# Side-chain swaps at the interface of a ferritin minibinder

The target is ferritin, with the sequence: MATVVKIVPRTSRTQNLFEEQVGNELAVAQQYLAIAVWFDQRDLPRLASYFYRHSVKKRNDAMRIVQYMLDNNIEVEIPGVPAARNTFEDPRELIALALEKERAVTDEVTTLSQTLREDEDYLGEQFMRWFLTEQVEQVAEMTTMLDVMDRSQGNMFDMEDYLKRDPIGDDRNESAAPRTAGGTL

The starting minibinder has the sequence: SDEEARELLSRLDDLFDQMFDFRAERADAGTITDAQYDRIIYLIAEVVKIMDAFEDAVENGDDLGEVEDRIDRAEDAYEEERDIIIASNQ

The predicted pose of the binder on its target:
């Protein structure tokens, strides 16, 4: 039996925003990789590991969106990733940049969710709610890291010790996570 | 009851959407500081915890009174922070 072709959504603005969000997530993944390497080169393995894991998390988030677009027969072009920033004067800059990136992603997924609601795309809006919830945790995590950095007065070994005793990022709702294109890493 | 549960869920969904929508509007307008932005995110985190507690209470058939009290407090906390943000941009 011939497969019935799904009707592709007619609004190009939500399709454009989905594609942009794939790129946004991948760009953050690239930046977190550069941050992880910066710490690794300076023998700060817990900070490096944290950002390596969050780089993978952002890549997985992009692939959740790609899978959603594929499932809904929405054409997707994979955008290029700009060069990451690799030069920093002090470790606080890296944490502050990460917080800035998480705030930007939160704004971007909020705009996408609002656009889906305006277009009465309730399935898409439901799909995006997981991402909104994830961003709440990500902003809170980075805010905490920056606060701890400031209280330690930039002592990176105190930061490493903090991460050992209080593993940030273990409270994820993985059972409800959308599927990833190509599999979750 | 089913009607009580549906009403509380509606209030939670509305509060969640309102807080994200307000934050995004102010961010687009440049009328919210990073600290205010982060405070709104912390309030949304409380709403997410209330959603989890609501889901557990419904699944277990527990009384919803404590969940409703937490929703009341979250609504009040959001309204207070919202008013502060609006007033600070006079």
């Amino acid at each position: 039996m011939a497969t019935v072709v799904k009707i592709v959504p007619r609004t190009s603005r939500t399709q454009n925003l989905f594609e942009e969000q794939v790129g946004n997530e991948l760009a953050v993944a690239q930046q977190y990789l550069a941050i992880a390497v910066w710490f690794d080169q300076r023998d700060l393995p817990r900070l490096a590991s944290y950002f390596y894991r969050h780089s993978v998390k952002k890549r997985n988030d992009a692939m959740r969106i790609v899978q959603y677009m594929l499932d809904n027969n929405i054409e997707v072009e994979i955008p290029g990733v700009p060069a990451a920033r690799n030069t920093f004067e002090d470790p606080r800059e890296l944490i502050a940049l990460a917080l800035e990136k998480e705030r930007a992603v939160t704004d971007e997924v909020t705009t996408l969710s609002q656009t889906l609601r305006e277009d009465e795309d309730y399935l898409g809006e439901q799909f995006m709610r997981w991402f909104l919830t994830e961003q709440v945790e990500q902003v809170a995590e980075m805010t905490t890291m920056l606060d701890v950095m400031d209280r330690s007065q930039g002592n990176m070994f105190d930061m490493e010790d903090y991460l050992k005793r209080d593993p940030i990022g273990d409270d994820r709702n993985e059972s409800a996570a959308p599927r990833t294109a190509g599999g979750t890493l | 009851s089913d009607e009580e549960a549906r009403e509380l869920l509606s209030r939670l969904d509305d509060l969640f959407d309102q807080m994200f929508d307000f934050r995004a509007e102010r961010a687009d307008a440049g009328t919210i500081t990073d600290a205010q932005y982060d405070r709104i995110i912390y309030l949304i985190a409380e709403v997410v915890k209330i959603m989890d507690a609501f889901e557990d209470a419904v699944e277990n058939g527990d009384d919803l009174g404590e969940v409703e009290d937490r929703i009341d407090r979250a609504e009040d906390a959001y309204e207070e922070e919202r008013d502060i943000i609006i007033a600070s941009n006079q």

All structures and binding effects described here are computed predictions, not experimental measurements.

## Helices 1 and 2 against the target surface

The first trial places R23N/D34E in the starting binder, and predicted binding shifts unfavorably. Binder R23, on helix 1, forms a salt bridge with target D107 and a hydrogen bond to T110, whereas the shorter, neutral N23 finds no lasting partner. On helix 2, E34 preserves the salt bridge from D34 to target R103. Losing the arginine is the likelier cost, although the binder also shifts and neither swap is tested alone. The start remains the parent sequence, the best design so far and the basis for the next trial.

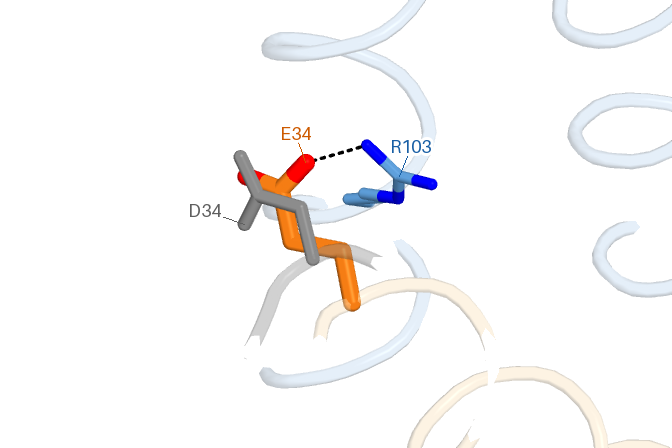
Binder swap D34E is shown with the old side chain in gray, the new one in orange and target R103 in blue. These views use one predicted model apiece and draw its polar contacts as dashes; only those that persist from model to model count as bonds in the text.

The next mutant, F20W/Y42V, is classed as strongly affinity-reducing in the prediction. In the parent sequence, F20 on helix 1 rests against target L132 and V136, and Y42 on helix 2 against target A140 and T143. One side chain grows as the other shrinks, which may spoil the fit, but the variant cannot be placed reliably enough to tell.

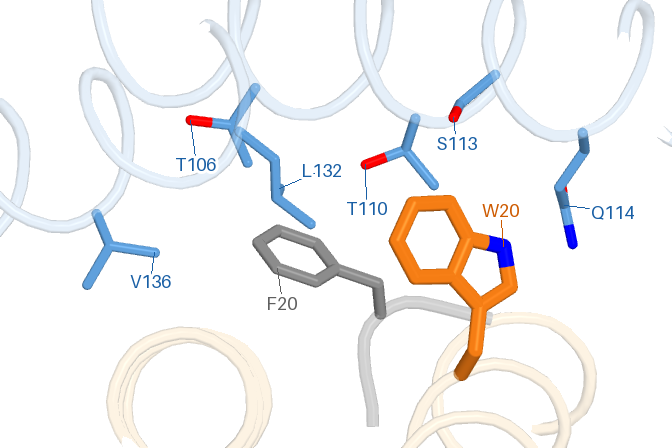
Binder swap F20W is shown among target T106, T110, S113, Q114, L132 and V136.

Binding is next evaluated for D13P/A45D, which is predicted to hurt it severely. Binder D13 on helix 1 ordinarily pairs with target R129, while A45 on helix 2 grazes target V136. The variant has no dependable bound structure. Proline removes a charge and may distort helix 1, and aspartate brings a charge beside a nonpolar residue, so either could be responsible.

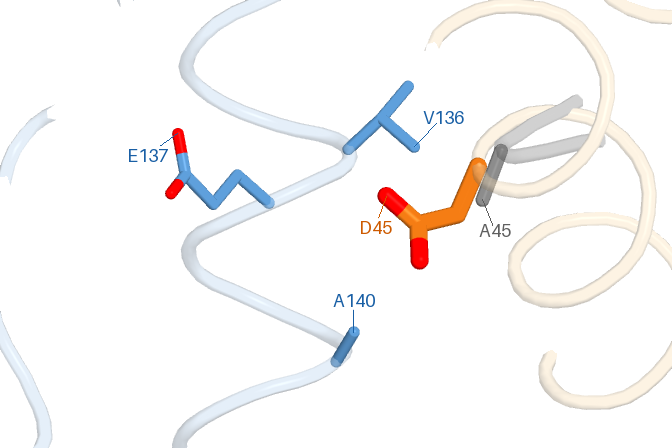
Binder swap A45D is shown with target V136, E137 and A140.

All told, the D21S/Y42V variant is expected to bind more weakly. Binder D21 on helix 1 hydrogen-bonds to target Q114 and forms a salt bridge with R117, and serine keeps neither interaction. V42 gives up the tyrosine's packing for a glancing contact with target V136, and binder A24 parts from target T110. Both swaps remove contacts, and their costs cannot be separated.

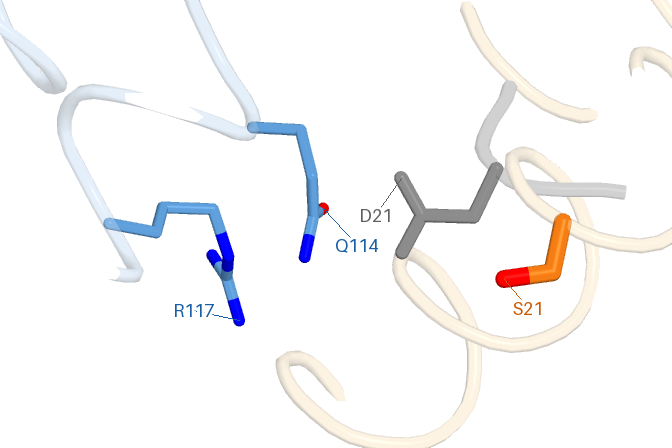
Binder swap D21S is shown with target Q114 and R117.

Against the target, F20P/I41Q is predicted to perform about on par with the parent sequence. The binder repositions: residue 20 moves from target L132 and V136 to T110 and Q114, and residue 41, on helix 2, from target V136 and V139 to T106. Binder D13 trades target R129 for R117, binder A45 settles on target V136, and binder D17 escapes the like charge of target E125. These changes may offset the usual cost of a proline in a helix. The swaps are not carried forward.

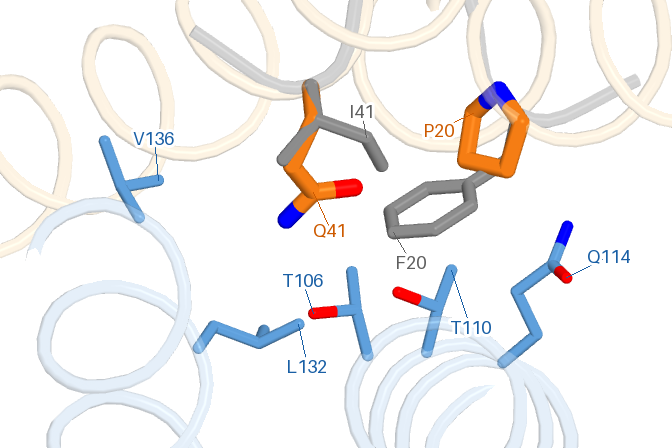
Binder swaps F20P/I41Q are shown with target T106, T110, Q114, L132 and V136, the old binder laid onto the new pose.

Placed in the parent sequence, D21Y/A27N shifts computed binding unfavorably. Binder Y21 lies against target Q114 and R117 but lacks the aspartate's hydrogen bond and salt bridge. Further along helix 1, N27 gains a hydrogen bond to target D107, which alanine only brushes. Together with D21S/Y42V, this suggests that the carboxylate at position 21 is useful, though neither trial isolates it.

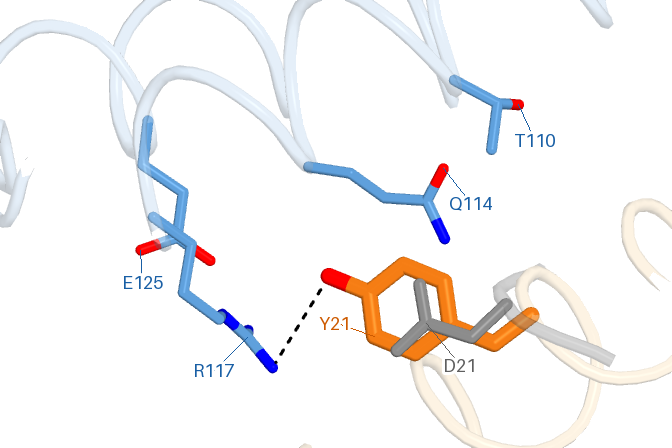
Binder swap D21Y is shown with target T110, Q114, R117 and E125.

## Binder positions 23 and 41

For the mutant R23F/I41Q, the predicted classification is strongly affinity-reducing. The swaps remove the arginine that pairs with target D107 and the isoleucine that covers target V136 and V139, and no trustworthy arrangement emerges. Because I41Q is tolerated alongside F20P, suspicion falls on R23F, whose ring offers neither a charge nor a hydrogen-bond donor.

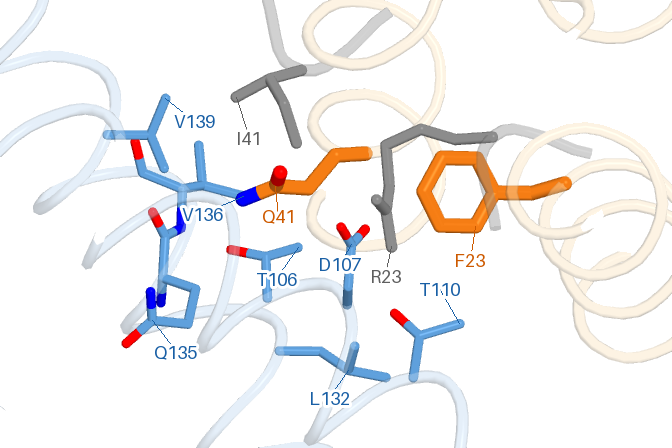
Binder swaps R23F/I41Q are shown with target T106, D107, T110, L132, Q135, V136 and V139.

Evaluated alone, I41A greatly hurts modelled binding. Alanine is probably too short to reproduce the isoleucine's contact with target V136 and V139, and the binder's placement becomes uncertain. In this parent sequence, position 41 appears to need a side chain long enough to reach the target.

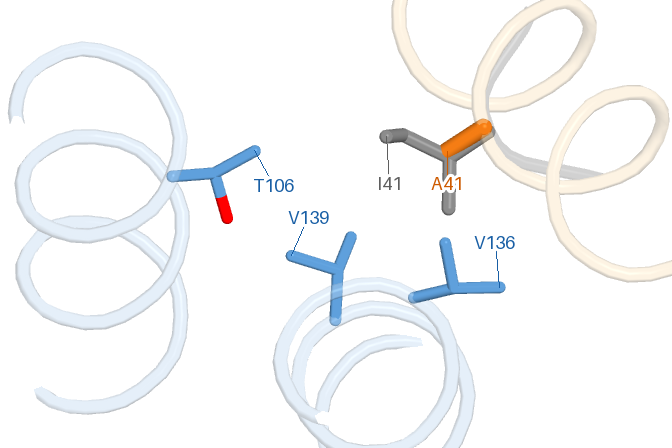
Binder swap I41A is shown with target T106, V136 and V139, the variant laid onto the earlier design's pose.

Overall, the R23Y variant is predicted to bind far more weakly. Tyrosine can donate a hydrogen bond, as R23 does to target T110, but it cannot form the salt bridge with target D107. There is no reliable complex to inspect, yet this single swap shows that the prediction is sensitive to position 23 itself.

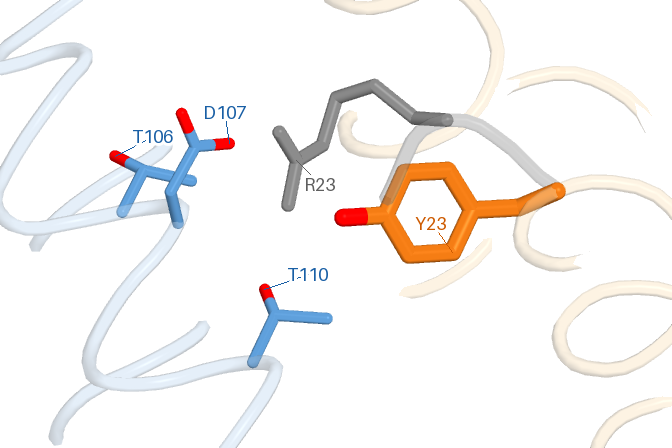
Binder swap R23Y is shown with target T106, D107 and T110.

## The surface around target R103 and D107

The D34R variant performs far better against the target than the parent sequence in the prediction. Binder D34 forms a salt bridge with target R103; R34 still lies against that residue, despite their like charges, and forms a salt bridge with target D107. The binder also shifts, so that its D13 and F16 leave target R129 for R117, F16 releases target L132, and D13 adds a backbone hydrogen bond to R117. The new charge pair and the reseating of helix 1 plausibly outweigh the repulsion. D34R enters the parent sequence.

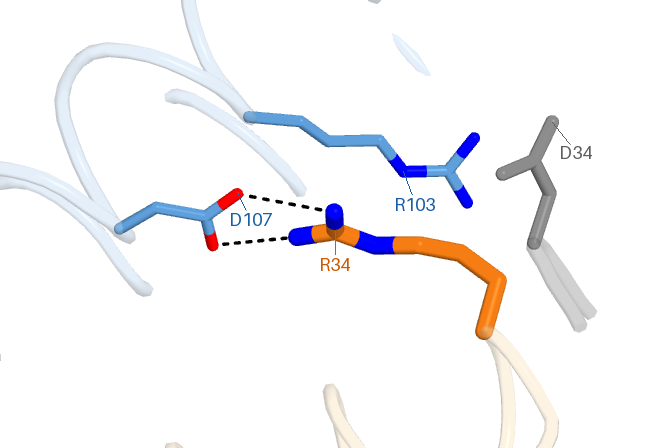
Binder swap D34R is shown with target R103 and D107.

R23M, when placed in this new parent sequence, shifts predicted binding very unfavorably. Here binder R23 leans on target T110 and hydrogen-bonds to T111 and Q114, and methionine retains only the contact with T110. Binder D13 and F16 lose target R117, and new links from binder D21 to R117 and from binder Y37 to T110 apparently do not compensate. Arginine's value thus seems to include hydrogen bonding as well as charge pairing.

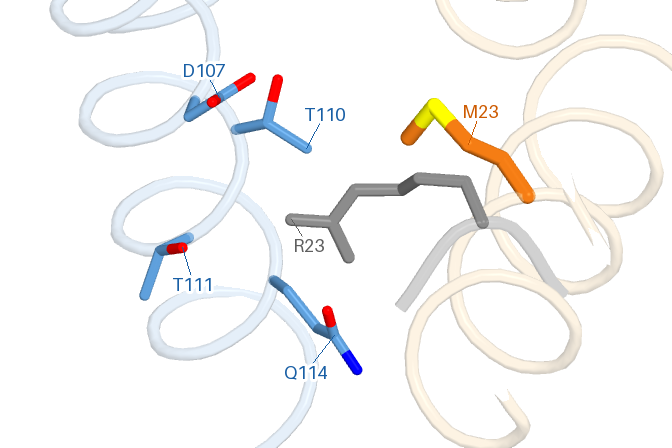
Binder swap R23M is shown with target D107, T110, T111 and Q114.

The mutant R34D/Y37K is classed as affinity-enhancing in the computation. The restored binder D34 again pairs with target R103, while K37 on helix 2 forms a salt bridge with target D107, against which the tyrosine merely rests. Binder R23 turns from target T110 and Q114 to D107, and binder I41 from target T110 to V136. The likely advantage is that helix 2 still offers D107 a positive charge, now without repelling R103. Both swaps are kept, leaving Y37K as the only difference from the start.

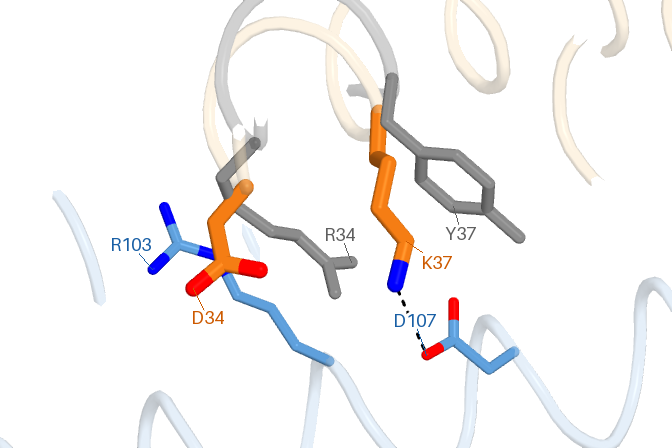
Binder swaps R34D/Y37K are shown with target R103 and D107.

## The central face around target T110, R117 and V136

On evaluation, D17A/F20L neither clearly helps nor hurts predicted binding. On helix 1, A17 still touches target R117 but lacks the aspartate's salt bridge, and L20 keeps target T110 and Q114 while losing the phenylalanine's reach to S113 and R117. Binder D13 loses its backbone hydrogen bond to R117, and binder D52 its salt bridge with target R129. New packing, of binder F16 on target E125 and L132 and of binder A45 on target V136, may balance these losses. The parent sequence is unchanged.

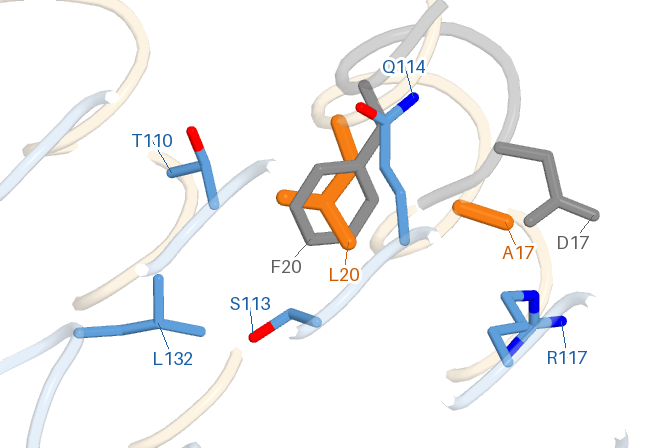
Binder swaps D17A/F20L are shown with target T110, S113, Q114, R117 and L132.

All told, the F20Y/I41A variant is expected to bind more strongly. Binder Y20 covers target T110, S113, Q114 and R117 just as phenylalanine does, while A41 only skims target T106 and V136, where isoleucine sits snugly. These contacts do not explain the gain, and neither swap can be credited alone. The contrast with I41A in the starting binder suggests that the need for bulk at position 41 depends on the pose and the surrounding sequence. Both swaps are carried forward.

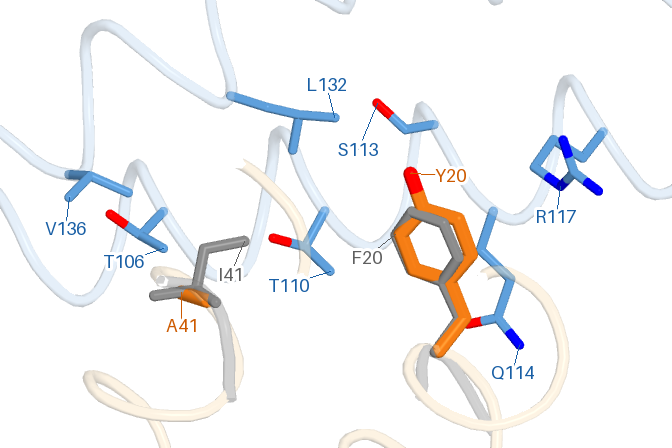
Binder swaps F20Y/I41A are shown with target T106, T110, S113, Q114, R117, L132 and V136.

Against the target, R23F/A41S is predicted to perform far worse than the parent sequence. Binder residue 23 abandons its salt bridge with target D107 and lands on V136, while binder residue 41 moves from the edge of target T106 and V136 to E137. In the shifted complex, binder D13 also loses its backbone hydrogen bond to target R117. Earlier trials point to the missing arginine, although the serine may contribute.

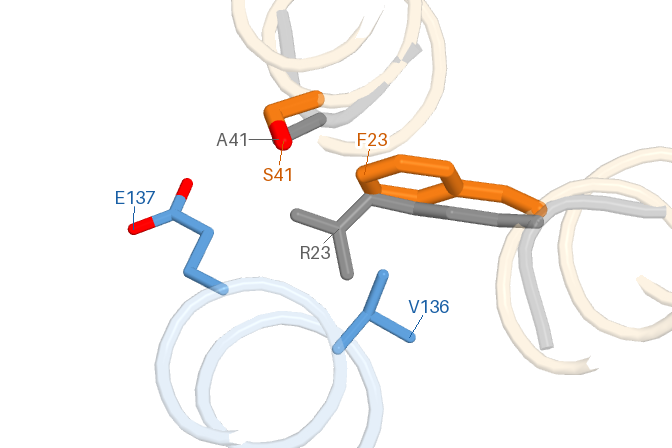
Binder swaps R23F/A41S are shown with target V136 and E137, the old binder laid onto the new pose.

Introducing I44P into the parent sequence shifts modelled binding very unfavorably. Binder I44 makes only marginal contact with target T110 and L132, yet the variant has no well-defined binding mode. The cause is probably structural, since proline lacks the backbone amide hydrogen needed in the middle of helix 2.

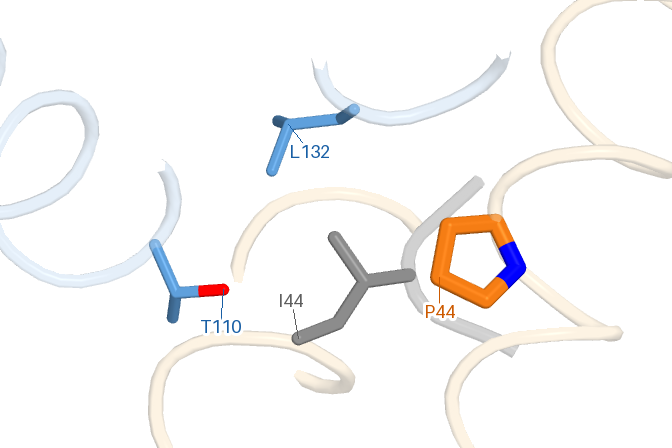
Binder swap I44P is shown with target T110 and L132.

The mutant Y20F/R23Y is predicted to be affinity-reducing. Binder F20 meets the same target residues as Y20. Binder Y23 replaces the salt bridge to target D107 with a hydrogen bond and lies against D107 and T110, while binder A45 gains contact with target V136. A neutral hydrogen bond may be an incomplete substitute for arginine, but removing the hydroxyl at position 20 could also matter. Neither swap is retained.

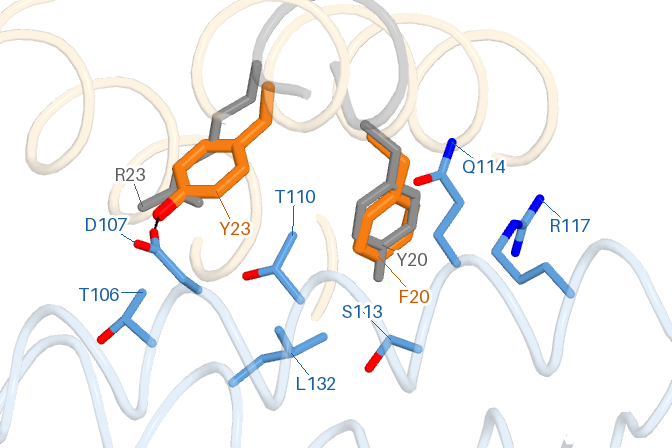
Binder swaps Y20F/R23Y are shown with target T106, D107, T110, S113, Q114, R117 and L132.

## The interface as a whole

The best design of the series carries F20Y/Y37K/I41A and is predicted to bind far better than the start, with a confidently modelled interface. Its sequence is: SDEEARELLSRLDDLFDQMYDFRAERADAGTITDAQKDRIAYLIAEVVKIMDAFEDAVENGDDLGEVEDRIDRAEDAYEEERDIIIASNQ

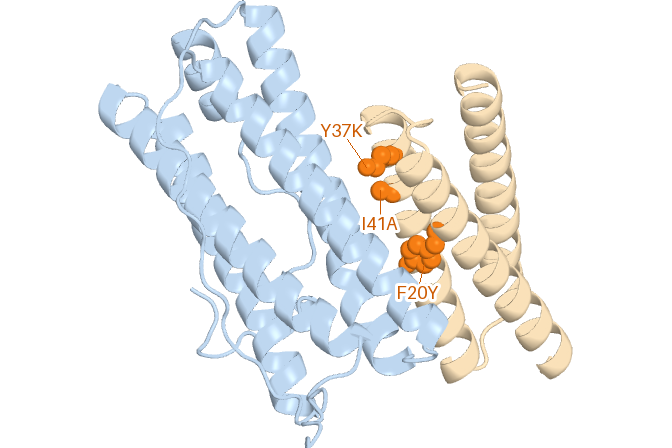
The whole final complex is shown with the target in pale blue, the binder in pale orange and the side chains that differ from the start as orange spheres.

The predictions favor a binder that complements the charges on ferritin's helices. Target D107 is best met by long, positive side chains, binder R23 and K37, and neighboring target R103 by acidic ones, binder D34 and D38. Binder D13 and D17 pair with target R117, and binder D21 hydrogen-bonds to target Q114. Binder D52 and E55 pair with target R129, although no trial varies them.

Between these charges, the favored design sets an aromatic ring, Y20, across target T110, S113, Q114 and R117, accompanied by a small A41. Binder F16 adds packing on target R117, Y42 covers target V136, and A45, V48 and K49 gather around target T133.

The predictions most consistently disfavor replacing binder R23, since every variant lacking it fares worse. They also disfavor proline at position 44 and, on the weaker evidence of paired swaps, the loss of D21 or Y42. Shortening residue 41 is disfavored in the starting binder, where it packs against target V136 and V139, and is part of an improvement only alongside Y20 and K37.